User: The target is the UPF0149 family protein from Lamprocystis.

Target sequence: MHPHQSGDQNWNQIGQLLEISALSPTPSEAQGILCGLICGGEPHPERVWLNQLLQTPQADPDQTPVLDVAQGSGLIDPRFAAARDGLHALAQRTLDEIQGPDIGFTLLLPADDRPLVERATALYDWIRGFLFALGVLGVSAPDLSAQGREVLSDFATLTRMDLDALSEGEEDEAALAELIEFVWVAAMLIHDERGLPRQEAR

Starting nanobody, numbered sequentially: QVQLVESGGGLVQAGGSLRLSCAASGSIADALMLGWYRQAPGKQRELVAAIISGGKPRYADSVKGRFTLSRDNAKNTVYLQMNSLKPEDTAVYYCNVRLRISYWGQGTQVTVSS

All structures and effects on binding here are computed predictions, not measurements.

What does D30L/G55S do to the nanobody?

Reply: It scores far below the starting design, which remains the parent. In CDR1, D30 makes a backbone hydrogen bond to the target's Q147, while G55 in CDR2 only grazes the target's D192. The mutant has no reliable pose, and the old contacts don't show which mutation is responsible.

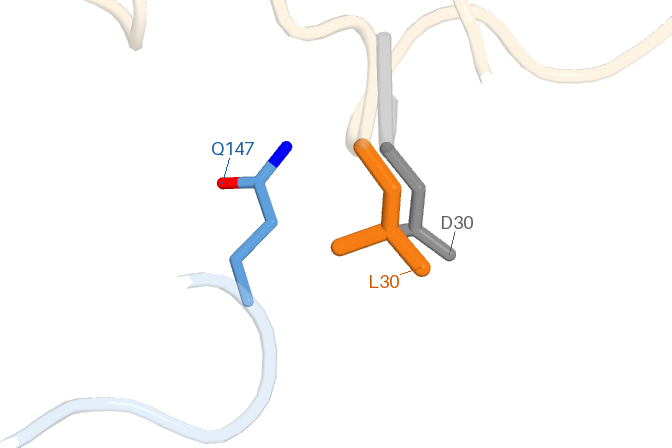
D30L beside the target's Q147, with the old side chain gray, the new one orange and target residues blue. Throughout, dashed lines are the polar contacts of just the one model drawn; the discussion ignores those that don't recur across predictions.

User: What about R100Q, in CDR3?

Reply: Predicted affinity falls, so the parent stays. R100 forms a salt bridge with the target's D154, and with glutamine the nanobody cannot be placed with confidence. A neutral amide probably cannot replace a positive charge beside this acidic residue.

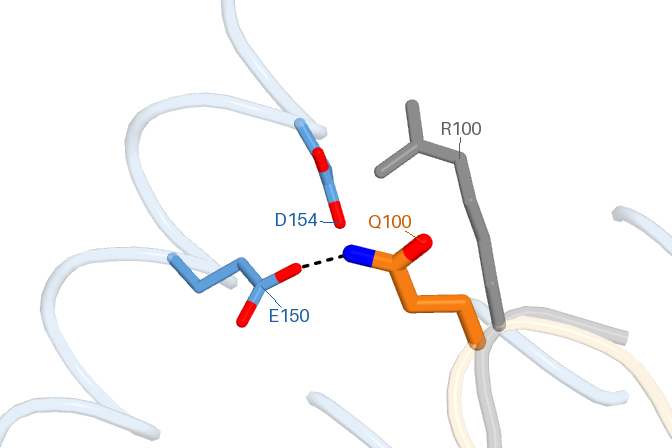
R100Q with the target's E150 and D154.

User: And S53G/Y59T, both in CDR2?

Reply: This design scores above the parent and takes its place. S53 hydrogen-bonds to the target's Q147 and rests against L189, whereas glycine only brushes L189. The nanobody's A31 now makes a backbone hydrogen bond to Q147. At position 59, tyrosine and threonine alike skim the target's P101–I103 loop. Removing the serine may let CDR1 settle closer, but the two mutations are not separated.

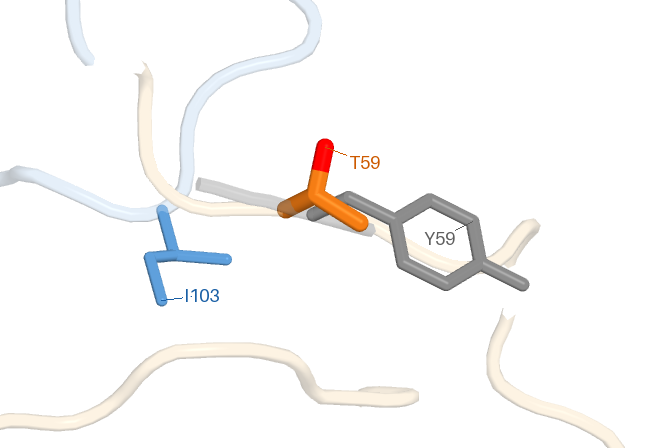
Y59T near the target's I103.

User: How does D30Y/I52N/G54V/R58Y fare?

Reply: It is predicted to be very damaging, yields no dependable pose and is dropped. In the parent, I52 lies against the target's M188 and L189, and R58 hydrogen-bonds to the backbone of the target's I98, G100 and D102. D30 and G54 make backbone hydrogen bonds to its Q147 and D192, respectively. Asparagine is a poor match for a hydrophobic patch and tyrosine lacks arginine's array of hydrogen-bond donors, but no single mutation can be blamed.

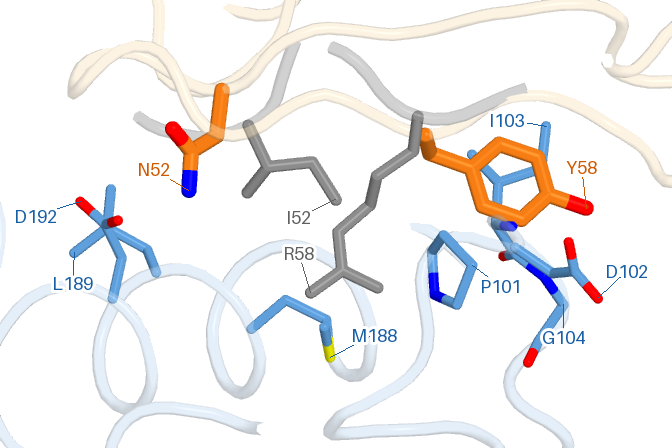
R58Y and I52N laid onto the parent's pose, with the target's P101–G104, M188, L189 and D192.

User: What happens with I52W/R100E?

Reply: Predicted affinity falls sharply, and the parent is kept. No convincing complex emerges. Tryptophan may be too bulky for the place I52 fills against the target's M188 and L189. R100 forms salt bridges with the target's E150 and D154 in this parent, so glutamate would turn attraction into repulsion. Either could be enough.

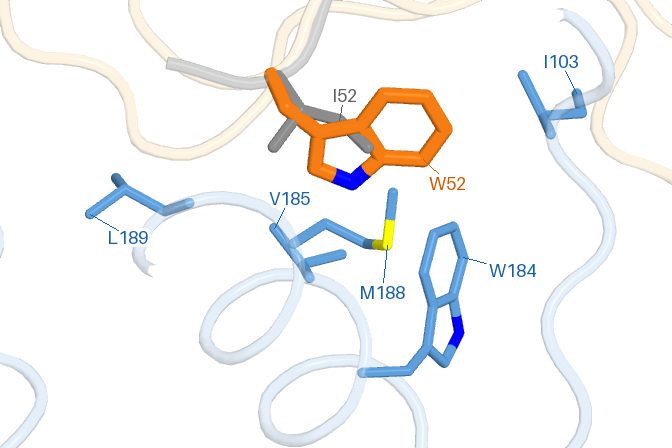
I52W laid onto the parent's pose, among the target's I103, W184, V185, M188 and L189.

User: And I52Q alone?

Reply: It scores far below the parent and is set aside. This single mutation is enough to leave the pose uncertain. The target's M188 and L189 offer a nonpolar surface, where glutamine would probably give up water without finding hydrogen-bond partners.

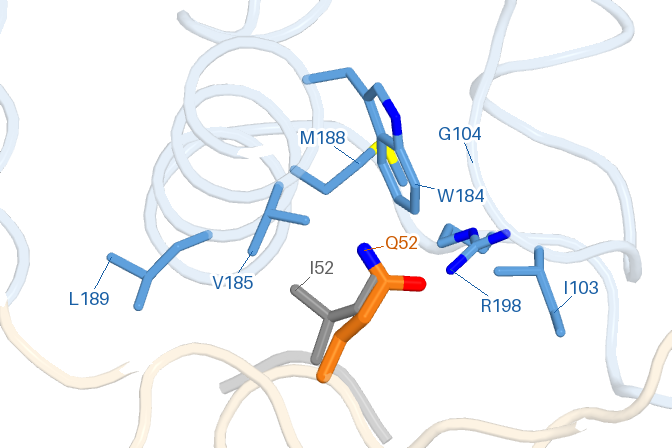
I52Q with nearby target residues, including W184, M188 and L189.

User: What does L32I do in CDR1?

Reply: Predicted affinity rises sharply, making this the new parent. Leucine leans on the target's F182, while isoleucine sits against its Q147 and L189. The nanobody's A31 loses its backbone hydrogen bond to Q147, yet the design still gains. The two side chains are equally large and similarly hydrophobic, so shape is the likely reason: isoleucine branches nearer the backbone and seems to fit better between the target's helices.

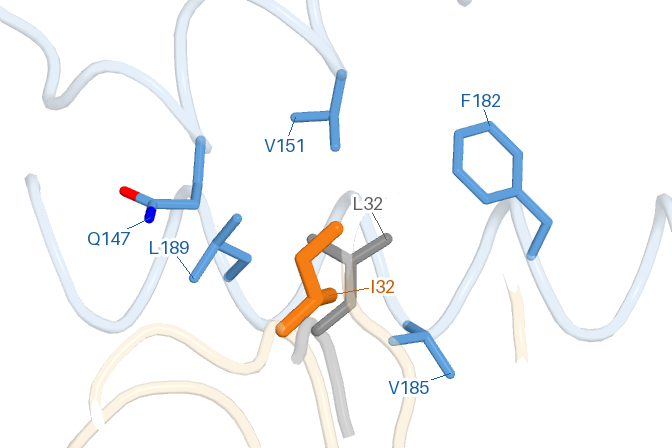
L32I among the target's Q147, V151, F182, V185 and L189.

User: How about D30Y/L99R?

Reply: The pair is predicted to be tolerated, scoring about level with the parent, and is not kept. Y30 only grazes the target's Q147, without the backbone hydrogen bond that D30 makes. In CDR3, L99 has no steady contact, and arginine merely brushes the target's F182. The nanobody's I32 gains packing against F182 and V185, and its R98 against F182, which may offset the lost bond.

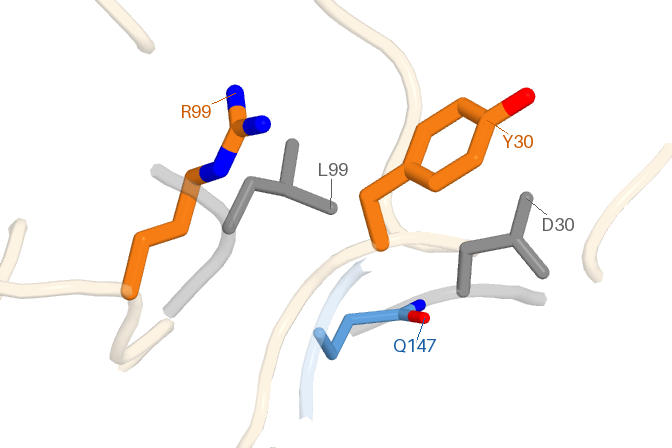
D30Y and L99R, with the target's Q147.

User: And those two within A29S/D30Y/G55S/L99R?

Reply: This combination is predicted to be advantageous, and all four mutations carry forward. A29 has no steady contact, but S29 makes a backbone hydrogen bond to the target's Q147, replacing the one lost at position 30. S55 keeps glycine's backbone hydrogen bond to the target's D192. R99 now forms a salt bridge with the target's E150, against which the nanobody's R100 no longer packs. I32 extends its contacts to the target's F182, V185 and A186.

Since D30Y/L99R alone changes little, adding A29S/G55S makes the difference, perhaps by helping R99 into position. The two serines' contributions cannot be separated.

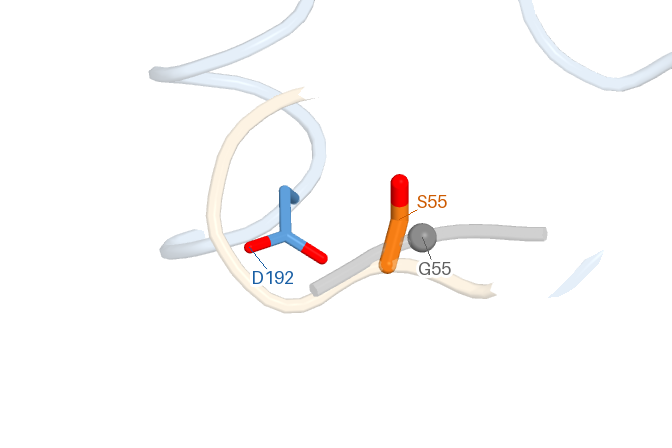
G55S beside the target's D192.

User: What is the effect of R99I/S102F, both in CDR3?

Reply: It scores far below the parent, which stays. Isoleucine loses the salt bridge to the target's E150 and finds no lasting contact. S102 hardly reaches the target's E178, while phenylalanine presses against it, an unpromising partner for a nonpolar ring. Elsewhere, the nanobody's S55 loses its bond to D192 and I32 leaves A186. Its R58 trades a backbone bond from the target's D102 to P101 and approaches the like-charged R198. The disturbance seems to spread well beyond CDR3.

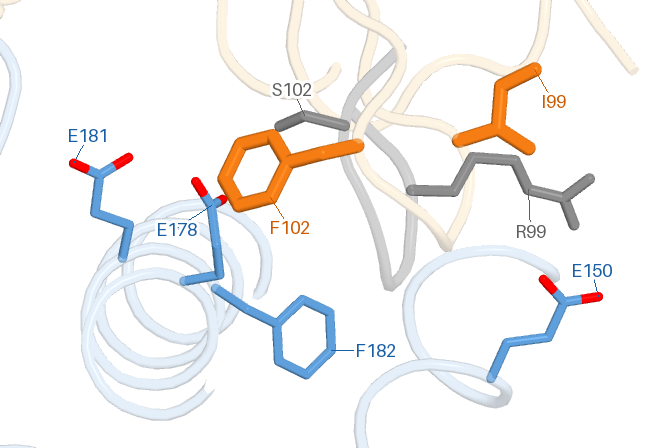
S102F and R99I, with the target's E150, E178, E181 and F182.

User: And I52F/R58P?

Reply: Predicted affinity falls steeply, no trustworthy pose remains, and the pair is discarded. Proline cannot supply R58's hydrogen bonds to the backbone of the target's I98, G100 and D102, and it may distort the nanobody's strand. Phenylalanine is hydrophobic, but its flat ring may fit the target's M188 and L189 less well than isoleucine does. Their separate costs are unknown.

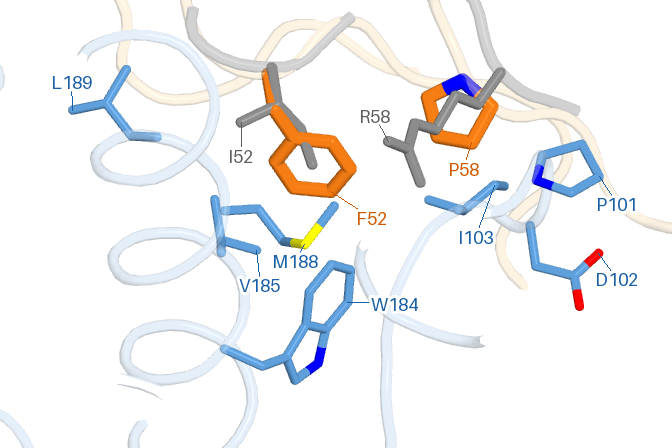
R58P and I52F laid onto the parent's pose, with the target's P101–I103, W184, V185, M188 and L189.

User: What about S29H/A50I/G53S/R99A?

Reply: This set is predicted to be highly damaging, so the parent stands. With the pose unresolved, only the old contacts offer clues. Alanine removes R99's salt bridge to the target's E150, and histidine might upset S29's backbone bond to its Q147. A50 and G53 are small residues just touching the target, the first at I103 and the second at L189 and D192, so enlarging them could cause crowding.

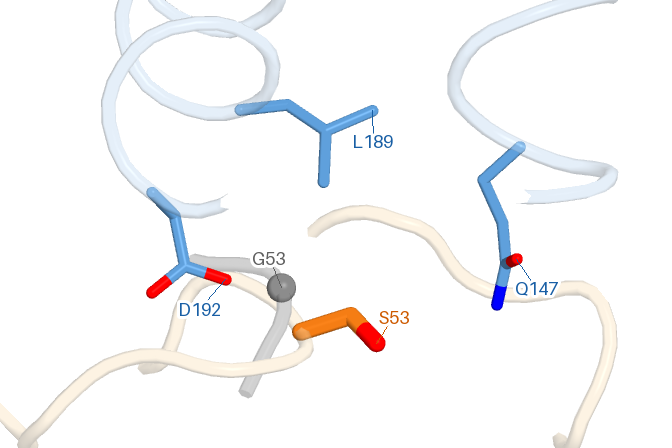
G53S laid onto the parent's pose, near the target's Q147, L189 and D192.

User: How does G54T compare?

Reply: Predicted affinity is essentially unchanged, and the parent keeps its glycine. Threonine preserves the backbone hydrogen bond to the target's D192 and adds a side-chain bond to it. There is evidently room for a small polar residue, though the contacts don't explain why the added bond brings no gain.

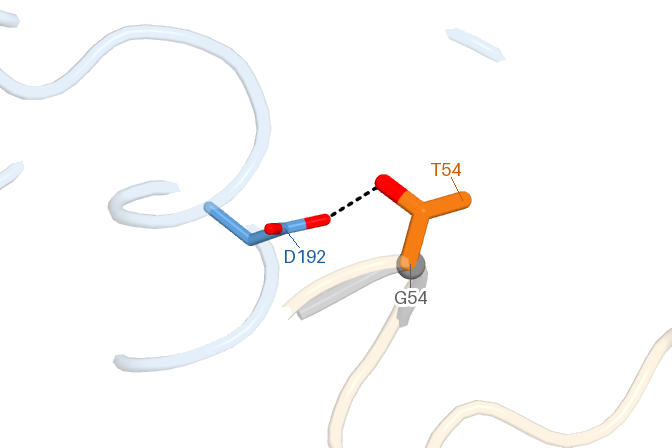
G54T beside the target's D192.

User: And I32A/I52D/R58S/S102G?

Reply: It scores far below the parent, lacks a credible pose and goes no further. Alanine strips away much of the side chain that I32 sets against the target's Q147, F182, V185, A186 and L189. Aspartate brings a charge to the target's M188 and L189, and serine is probably too short to reach the loop backbone that R58 holds. S102 has only slight contact with the target's E178, so the other three are the likelier causes.

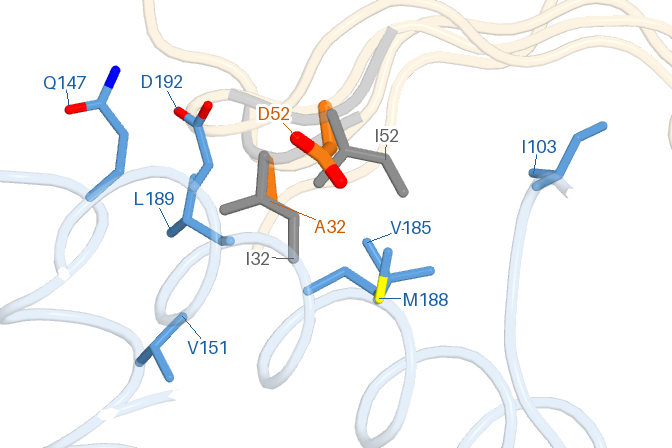
I32A and I52D laid onto the parent's pose, with target residues including V185, M188 and L189.

User: What does T59N do?

Reply: It is predicted to be tolerated, with no real gain, so it is not adopted. Like threonine, asparagine only skims the target's P101–I103 loop, although the nanobody's A50 now packs against I103. Position 59 appears to lie at the rim, where this polar swap matters little.

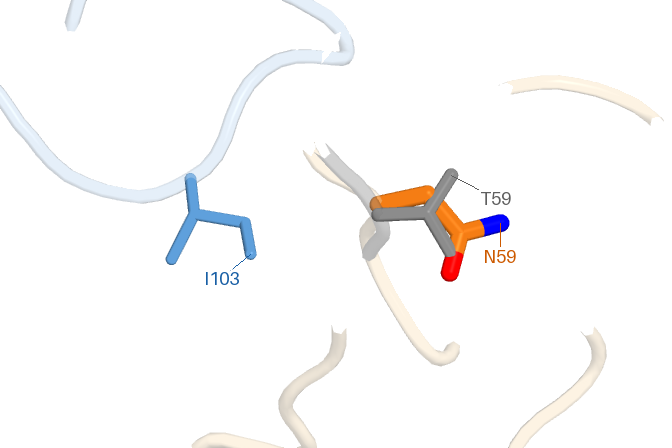
T59N near the target's I103.

User: How about I52M/R99H?

Reply: Predicted affinity falls a long way, and the parent is retained. Methionine keeps contact with the target's M188 but exchanges L189 for W184. Histidine hydrogen-bonds to the target's E150 in place of arginine's salt bridge. The nanobody's A50 gains contact with I103, while its S55 loses the bond to D192. Both mutations keep some contact, but the altered packing, the weaker charge or both may be costly.

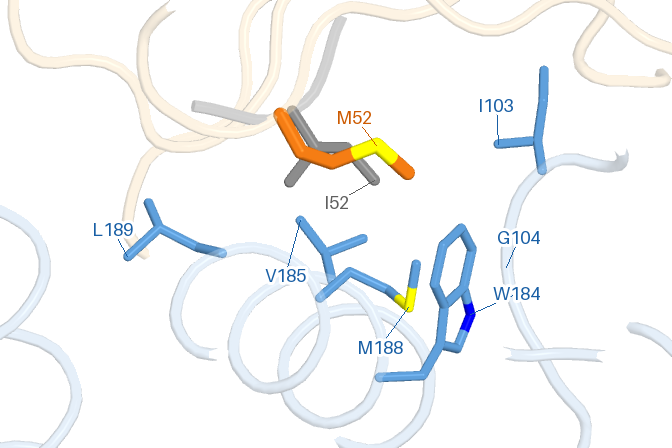
I52M with the target's I103, G104, W184, V185, M188 and L189.

User: And R99L?

Reply: Restoring leucine scores below the parent, so arginine stays. L99 just brushes the target's F182, and the nanobody's R100 picks up the salt bridge to E150 while losing its own packing against F182. S29's bond to the target's Q147 and I32's contact with its A186 also disappear. R99 therefore seems to help in this parent, perhaps by steadying the neighboring CDR1 as well as pairing with E150.

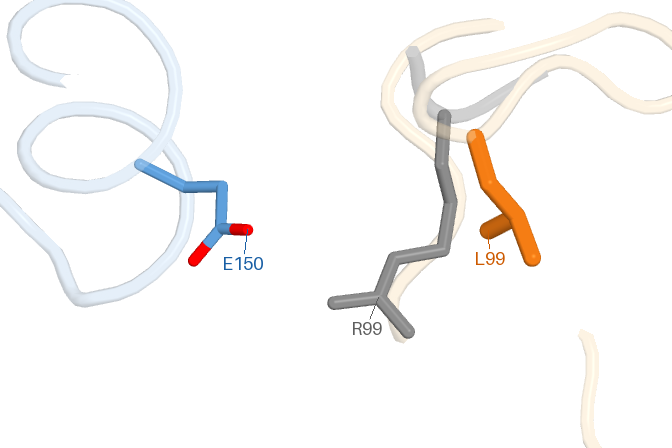
R99L beside the target's E150.

User: Which design comes out best, and what does this target want from a binder?

Reply: The best carries A29S/D30Y/L32I/S53G/G55S/Y59T/L99R. It scores far above the start and has a confidently predicted interface.

Its sequence: QVQLVESGGGLVQAGGSLRLSCAASGSISYAIMLGWYRQAPGKQRELVAAIIGGSKPRTADSVKGRFTLSRDNAKNTVYLQMNSLKPEDTAVYYCNVRRRISYWGQGTQVTVSS

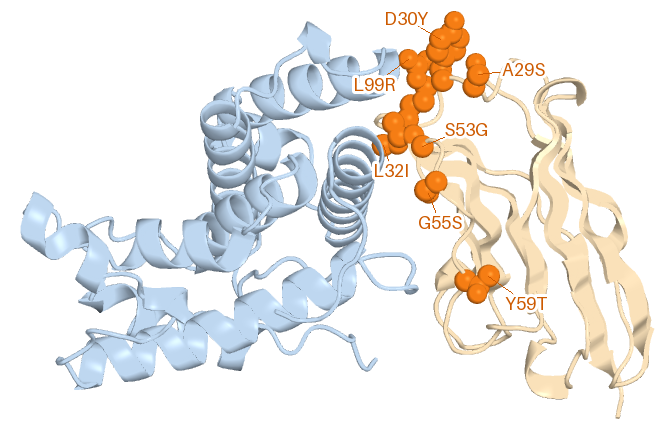
The whole final complex, with the target pale blue, the nanobody pale orange and side chains that differ from the start as orange spheres.

The predictions favor a hydrophobic center with closely matched shapes. Isoleucine suits nanobody position 32, against the target's F182, V185, A186 and L189, and position 52, against its M188 and L189. The nanobody's M33 and L47 extend this surface over the target's V185, I103 and W184.

Around that center, they favor arginines: the nanobody's R98 at the target's E178 and E181, R99 at E150, R100 near D154, and R58 along the backbone of I98, G100 and D102. The nanobody's Y37 and K64 add polar contacts to E181 and D102. Small residues at 29 and 53–55 accompany backbone hydrogen bonds to the target's Q147 and D192, while 54 and 59 allow some polar variation.

The predictions argue against a polar residue at 52 and against giving up the positive charge at 99 or 100. Every design that replaces I52 or R58 scores far lower, although R58 is only ever changed together with I52, so its importance is inferred from its contacts.